# Mutational analysis of a nanobody against putidaredoxin

Target, putidaredoxin: MGMNTYKIHVTNPDGTRTSLDALEGWQVMEILRDYGLPVKAECGGACCCATCHVYVDADWLDKLPPIGDEEECMLDSALAPKANSRLSCQIVMTPELDGLSLTIAPNGV

Starting nanobody, numbered sequentially: QVQLQESGGGLVQAGGSLRLSCAASGTISGNYQIGWYRQAPGKEREFVATIYNNGFTYYADSVKGRFTISRDNAKNTVYLQMNSLKPEDTAVYYCAVVFLFDLRGGLYYDYWGQGTQVTVSS

The two are predicted to dock like this:
């Protein structure tokens, strides 16, 4: 009995696109960091900073769980927020998200 | 090496409660998560709940508000408190731990328990 893996498609800040293997049940933020992608994630996924900020491609927005009040509040302090902004620590990999496409947002102070 | 043993399953009436336990033996350190999964006959295994190394918890929508995952580090045990059980919660429940070392290099390890049956009668 083995853990399922899925795919995430990530556009880096320099415009390059990378496909990642993603473990079911893991925060997307942890997957991005494990691949060495430029996600600061200062709070380690505790939803108390906005440094795991990503832009979720339009085709995928409706498939994500509803944005929570804490996440929405933290996104108010994010760099370059957009209507499709999410915190990647609040997205957990599931079979329904296989093929998830996103862009790493600016995550400096 | 990690070995996991689930316990606490059984037969319960709808609306009832059960507490599942997952006892771990061996070394659990590093970047890992421990979670509960379930599989009903003829269905694919589905995620139920997980507790992360930093204490953050996450639940499938179908169990939010009814199930609570927790951990007792002194006993090296993870619990799943299941309240307000429904017939659709009937399944074999599995505990799993996943260690992540280098996903890009394919270096991760998953360990599973044998499962415990939960049956919810209407």
């Amino acid at each position: 009995m083995g853990m399922n893996t899925y795919k995430i498609h990530v556009t880096n800040p320099d415009g390059t696109r990378t496909s990642l293997d993603a473990l079911e049940g893991w925060q997307v933020m942890e997957i991005l960091r494990d691949y060495g992608l430029p996600v600061k994630a200062e709070c380690g996924g505790a939803c108390c900073c906005a440094t795991c900020h990503v832009y979720v491609d339009a085709d995928w927005l409706d498939k994500l769980p509803p944005i929570g009040d804490e996440e929405e509040c933290m996104l108010d302090s994010a760099l370059a927020p957009k209507a499709n902004s999410r915190l990647s620590c609040q997205i957990v990999m599931t079979p329904e998200l296989d093929g998830l496409s996103l862009t790493i947002a600016p995550n400096g102070v | 090496q990690v070995q996991l043993q689930e316990s606490g399953g059984g037969l319960v009436q709808a609306g009832g409660s059960l507490r599942l336990s997952c006892a771990a033996s061996g070394t659990i350190s590093g970047n890992y998560q421990i979670g509960w999964y379930r599989q009903a006959p003829g269905k694919e295994r589905e995620f139920v709940a997980t507790i992360y190394n930093n204490g953050f918890t996450y639940y499938a929508d179908s169990v939010k508000g009814r199930f609570t995952i927790s951990r007792d580090n002194a006993k090296n045990t993870v619990y799943l408190q299941m309240n307000s059980l429904k017939p659709e919660d009937t399944a074999v429940y599995y505990c799993a731990v996943v260690f992540l070392f280098d996903l890009r290099g394919g270096l991760y390890y998953d360990y599973w328990g044998q499962g415990t049956q939960v049956t919810v009668s209407s």

All structures and outcomes described here are computed predictions, not measurements.

## Round 1: D110E

Provided D110E is the only mutation, the binder's hold on the target is predicted to stay about the same. In CDR3, either acid rests against target G2 and M3 and hydrogen-bonds to the M3 backbone. Gains elsewhere, including a salt bridge from binder R45 to target E24, bring no net benefit. The starting design remains the baseline, which only an improved variant replaces.

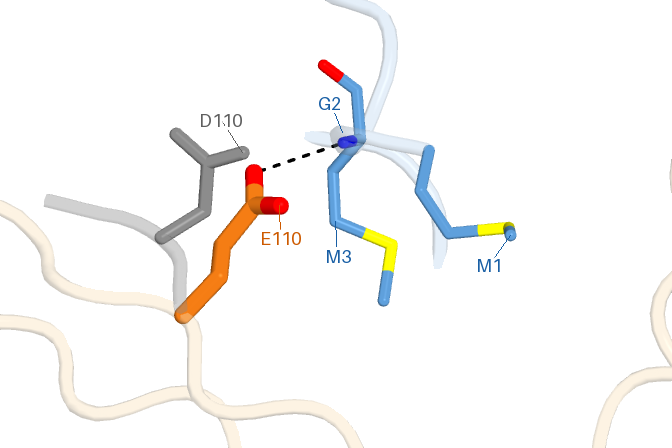
D110E beside target M1, G2 and M3, with the old side chain gray, the new one orange and target residues blue. In every panel, a dashed line is a polar contact in that particular model; the text goes by what most predictions agree on, which may be fewer bonds.

## Round 2: T50K and Y52V

According to the structural model, T50K with Y52V decreases binding. In CDR2, T50 grazes target G25, while Y52 hydrogen-bonds to that residue's backbone and covers target W26 and Q27. The variant cannot be placed reliably, so crowding by lysine and loss of the ring both remain possible causes.

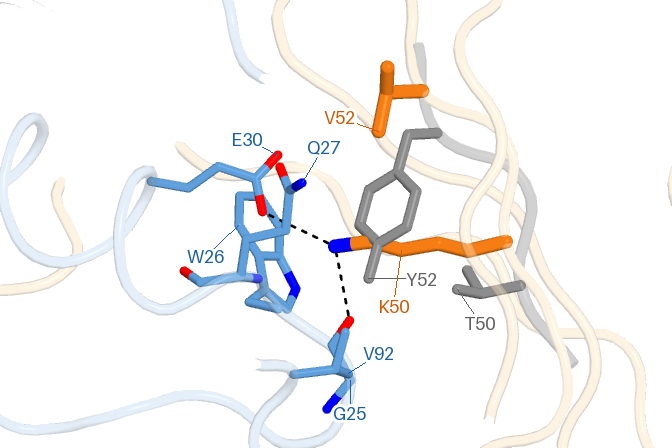
T50K and Y52V near target G25, W26 and Q27.

## Round 3: D110Q

Variant D110Q is predicted to be a weaker binder. Its pose is uncertain, but since glutamate is tolerated, the hydrogen bond to the target M3 backbone may favor a carboxylate over a neutral amide.

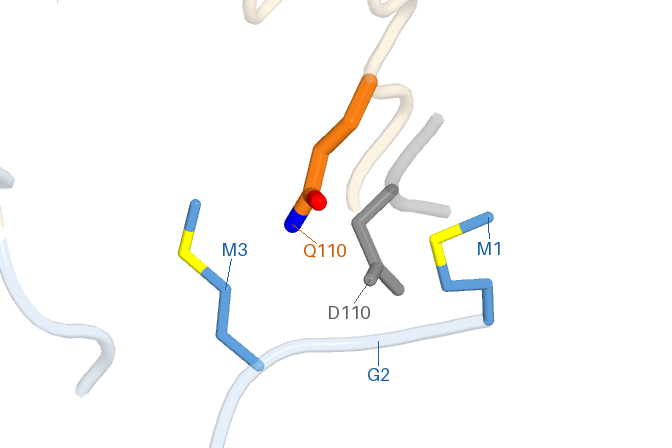
D110Q beside target M1, G2 and M3.

## Round 4: Y108H

The mutation is Y108H, and the predicted hold is far looser. In CDR3, Y108 lies against target L23. No dependable pose emerges with histidine, whose smaller, more polar ring probably covers this hydrophobic surface poorly.

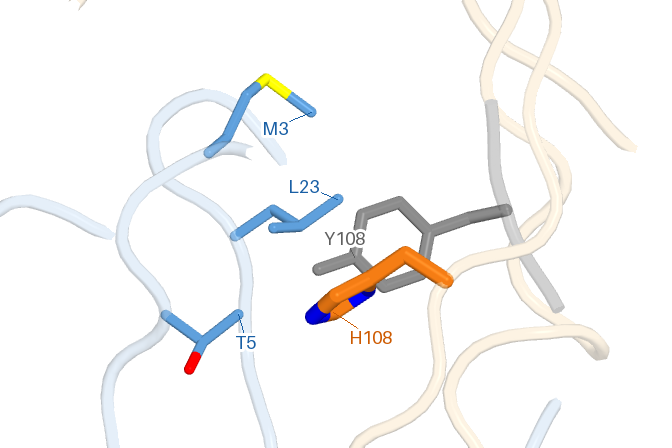
Y108H near target M3, T5 and L23.

## Round 5: N31E

With N31E, the modelled association seems to deteriorate. In CDR1, N31 touches target W26. A longer, charged side chain may be unwelcome beside that ring on an acidic target, although the variant's geometry is unresolved.

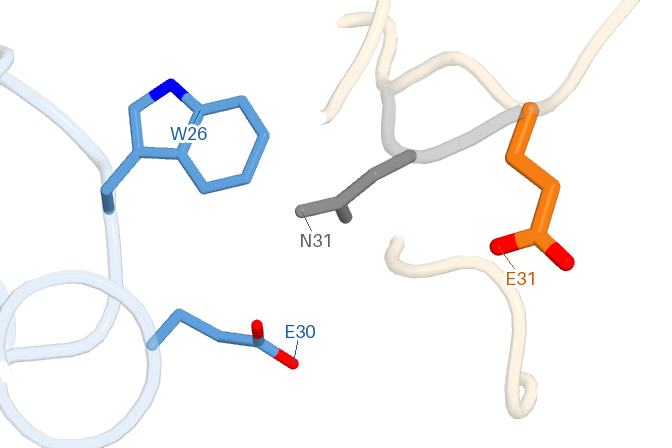
N31E, laid onto the baseline pose, near target W26 and E30.

## Round 6: Y58E

Provided Y58E is present, the binder's hold is expected to loosen greatly. In CDR2, Y58 leans on target V92. The variant has no trustworthy pose, but placing a carboxylate against nonpolar valine would plausibly be costly.

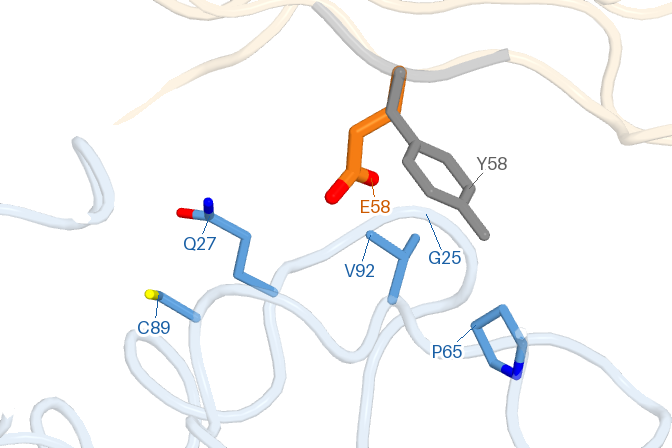
Y58E, laid onto the baseline pose, near target G25, Q27 and V92.

## Round 7: L100G

According to the structural model, L100G sharply decreases binding. L100 nestles against target W26 and D34. Glycine removes that side chain and may make CDR3 more flexible, though no reliable complex is available to confirm the cause.

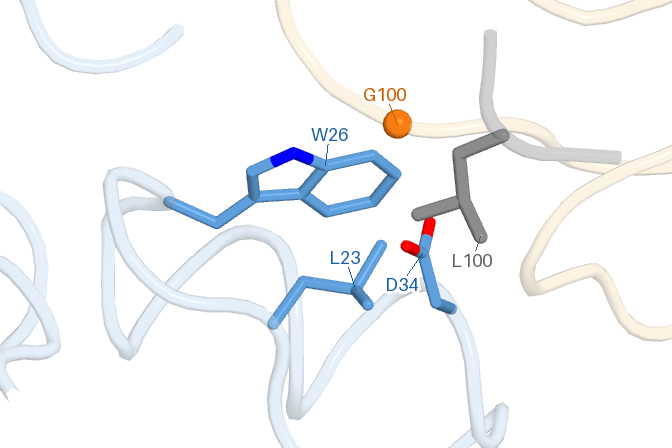
L100G near target L23, W26 and D34.

## Round 8: F56G and L100F

The variant with F56G and L100F is modelled as a compromised binder. It removes the CDR2 ring that meets target Q27 and enlarges the CDR3 residue facing target W26 and D34. Its placement is uncertain, and the two effects cannot be separated.

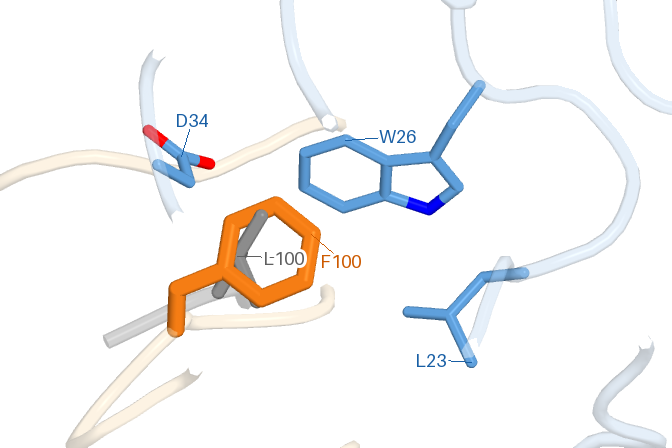
L100F near target L23, W26 and D34.

## Round 9: F56L and R104N

The mutations are F56L and R104N, and the predicted hold is looser. In the baseline, F56 contacts target Q27, and R104 in CDR3 lies along target Y35. Either smaller replacement might fall short of its partner, but the variant yields no clear pose.

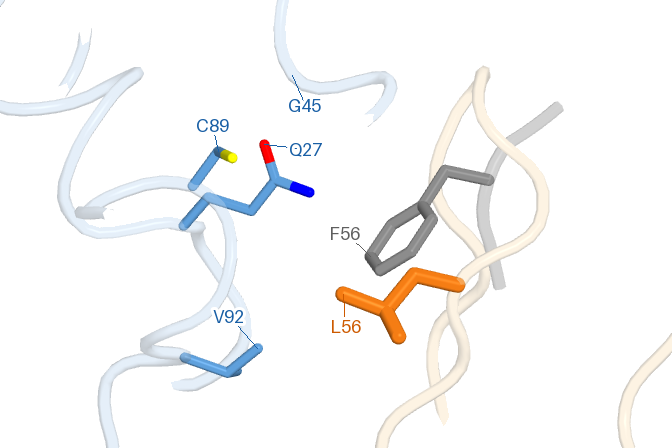
F56L near target Q27, C89 and V92.

## Round 10: D102R

With D102R, the computed association appears to weaken. In CDR3, D102 sits near the like-charged target D34, so reversing its charge might have helped. The baseline contacts do not explain the loss, and the variant's own are undetermined.

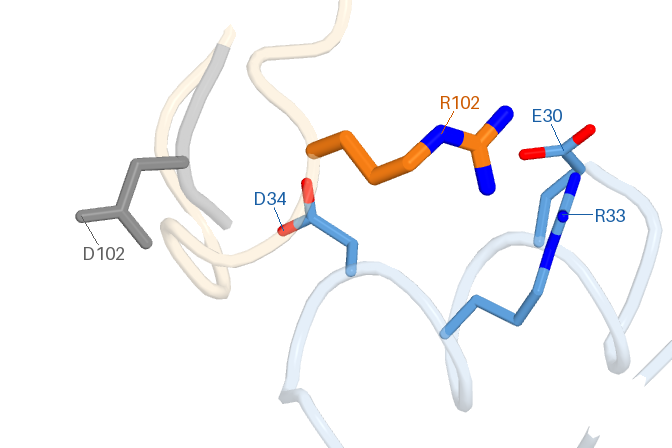
D102R, laid onto the baseline pose, near target E30, R33 and D34.

## Round 11: Y52Q

Provided Y52Q is present, the binder's hold is predicted to tighten. Position 52 gives up its contacts with target G25 and W26 but stays against target Q27 and now hydrogen-bonds to it. Binder Q33 takes over the bond to the G25 backbone, and framework F47 settles against the same glycine. Glutamine, which can both donate and accept hydrogen bonds, seems a good partner for Q27. This variant becomes the baseline.

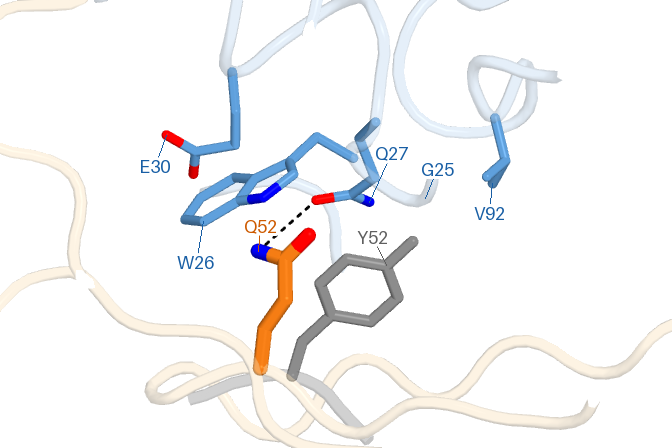
Y52Q near target G25, W26 and Q27.

## Round 12: Y58H

According to the structural model, Y58H leaves binding essentially unaffected. Histidine keeps the contact with target V92, suggesting that another ring can serve where glutamate could not. The baseline retains Y58.

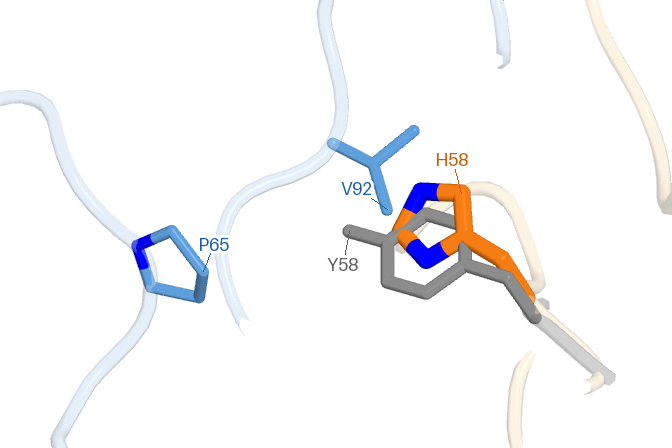
Y58H near target P65 and V92.

## Round 13: Y58I and Y108R

The variant with Y58I and Y108R is predicted to be severely compromised. It loses the rings facing target V92 and L23, respectively, and cannot be positioned with confidence. Both sites were sensitive in earlier rounds, so either mutation could be responsible.

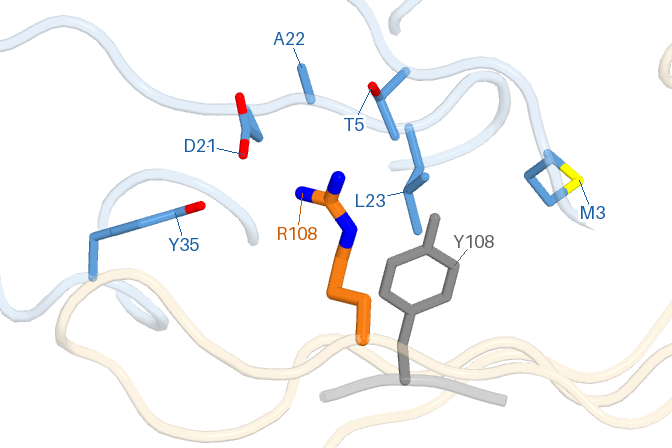
Y108R near target M3, D21 and L23.

## Round 14: Q33N and F101R

The mutations are Q33N and F101R, and the predicted hold is tighter. In CDR1, the shorter N33 preserves the bond to the target G25 backbone and the contact with target W26. In CDR3, R101 only brushes target D34, as F101 did. Attraction to that acid may help, but the unchanged contacts single out neither mutation. Both enter the baseline.

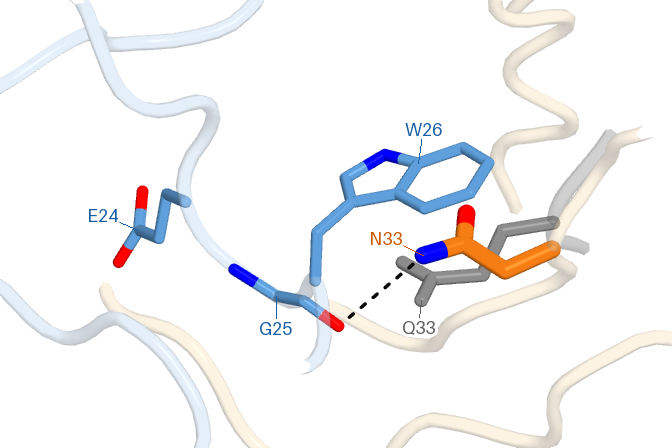
Q33N near target E24, G25 and W26.

## Round 15: I34V

With I34V, the modelled association seems to improve. Neither side chain at this CDR1 position steadily touches the target, but the pose shifts. Binder Q52, Y58 and L107 gain contacts with target E30, G25 and D21, respectively. Binder N31 leaves target W26, while binder N33 and R45 lose their bonds to the backbones of target G25 and G2. The benefit is probably indirect, through how the loops sit, and I34V is carried forward.

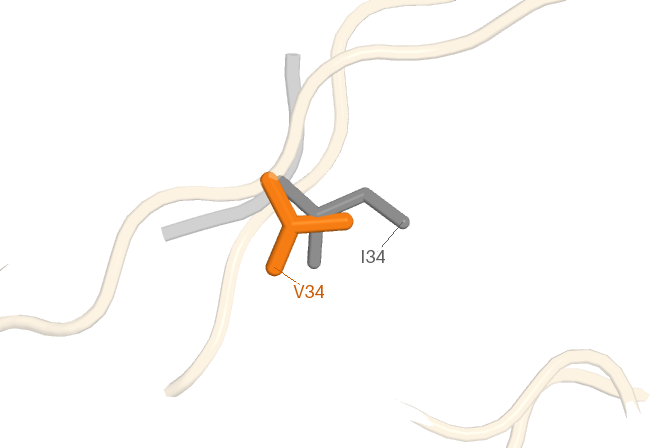
I34V, with the old binder laid onto the new pose and no target residue close enough to draw.

## Round 16: N33D

Provided N33D is present, the hold is expected to loosen markedly. Asparagine sits against target W26, whereas aspartate scarcely reaches it. Binder Q52 also loses target E30, and binder L107 loses target Y35. Because size hardly changes, the likely cause is negative charge near the target's tryptophan ring and acidic E30.

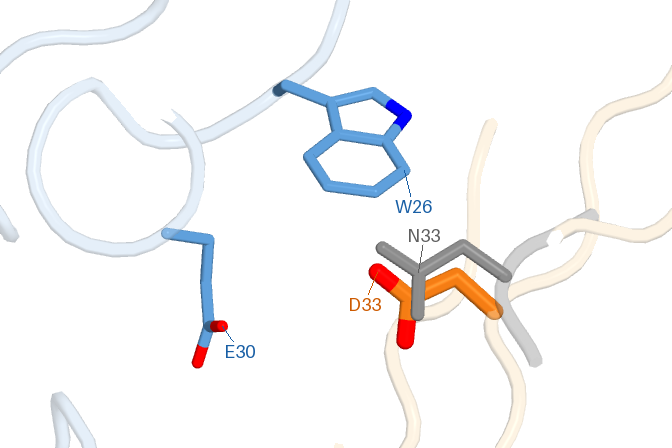
N33D near target W26 and E30.

## Round 17: T57I and D110E

According to the structural model, T57I with D110E leaves binding about the same. Position 57 in CDR2 has no stable target contact before or after. D110 has by now lost its contacts, and E110 restores them with target G2 and M3, including the M3 backbone bond. The pose shifts, so that binder N31 gains target W26 and E30 while binder F47, T50 and Q52 each lose a contact. These changes may cancel, and neither mutation is kept.

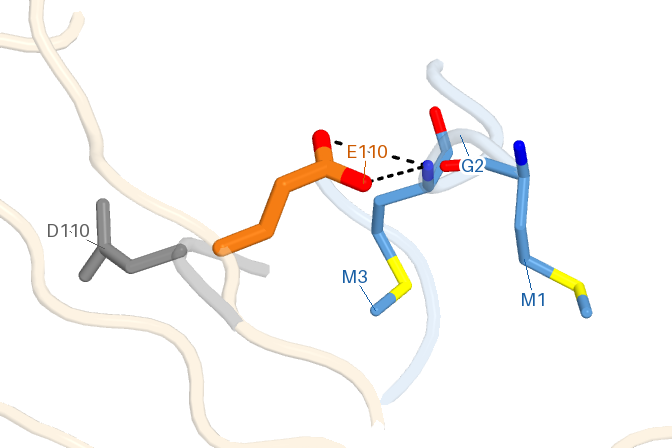
D110E near target M1, G2 and M3, with the old binder laid onto the new pose.

## Round 18: Y109D and D110E

The variant with Y109D and D110E is predicted to be an improved binder. Position 109 releases target L23, while the longer E110 reaches target M3 and bonds to its backbone. Elsewhere in CDR3, V98 gains target M3 and L23, L100 gains target E30, and L107 leaves target D21, L23 and W26. The neutral results with D110E in rounds 1 and 17 suggest a role for Y109D or the combination, but Y109D is never tested alone. Both join the baseline.

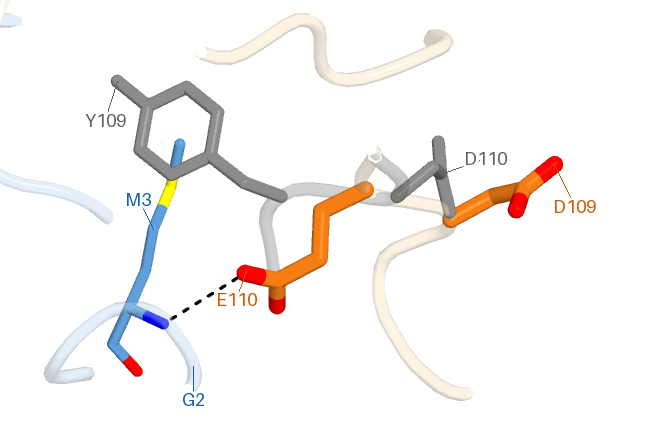
Y109D and D110E near target G2 and M3, with the old binder laid onto the new pose.

## Round 19: N33K

The mutation is N33K, and the predicted hold is far looser. Lysine stays against target W26 and adds a salt bridge to target D34. However, binder L100 loses W26, and binder F47 and T50 lose their packing and hydrogen bond, respectively, with target G25. This disruption apparently outweighs the salt bridge and other gains, so N33 stays.

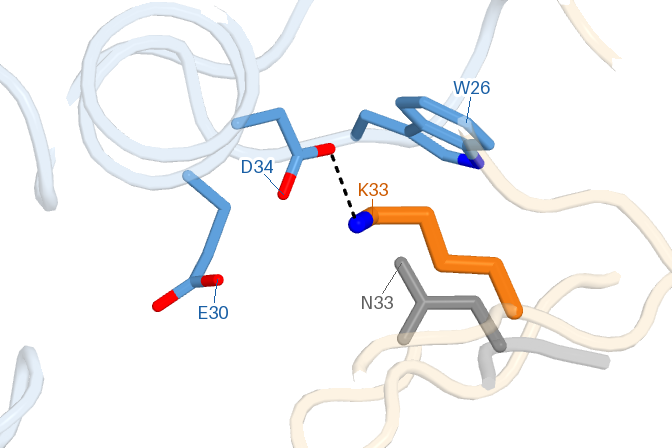
N33K near target W26, E30 and D34.

## Final design: Q33N, I34V, Y52Q, F101R, Y109D and D110E

The best design comes from round 18. It is predicted to bind far better than the starting nanobody, and its interface is modelled with confidence.

Final sequence: QVQLQESGGGLVQAGGSLRLSCAASGTISGNYNVGWYRQAPGKEREFVATIQNNGFTYYADSVKGRFTISRDNAKNTVYLQMNSLKPEDTAVYYCAVVFLRDLRGGLYDEYWGQGTQVTVSS

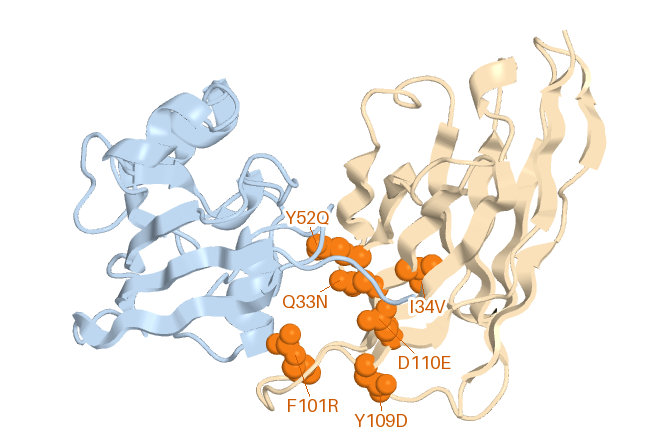
The final complex, with the target pale blue, the binder pale orange and the mutated side chains as orange spheres.

The predictions favor hydrophobic cover for target M3, L23 and W26, supplied by binder Y37, V98, L100, Y108 and W112. They also favor a ring, tyrosine or histidine, at binder position 58 against target V92, which binder F56 touches as well.

Around these patches, the favored side chains are polar: a neutral amide at binder position 33 beside target W26, glutamine at 52 for target Q27, and an acid at 110 for the target M3 backbone. In the final model, binder R101 forms a salt bridge with target D34, although its separate contribution is untested. Valine is preferred to isoleucine at binder position 34 despite making no steady contact.

The predictions disfavor either charge at binder position 33, glutamate at 31 or 58, glycine at 100, arginine at 102, histidine at 108 and glutamine at 110. Positive charge near the target's acids is not reliably helpful, and preserving the fit around target G25 and W26 appears to matter more.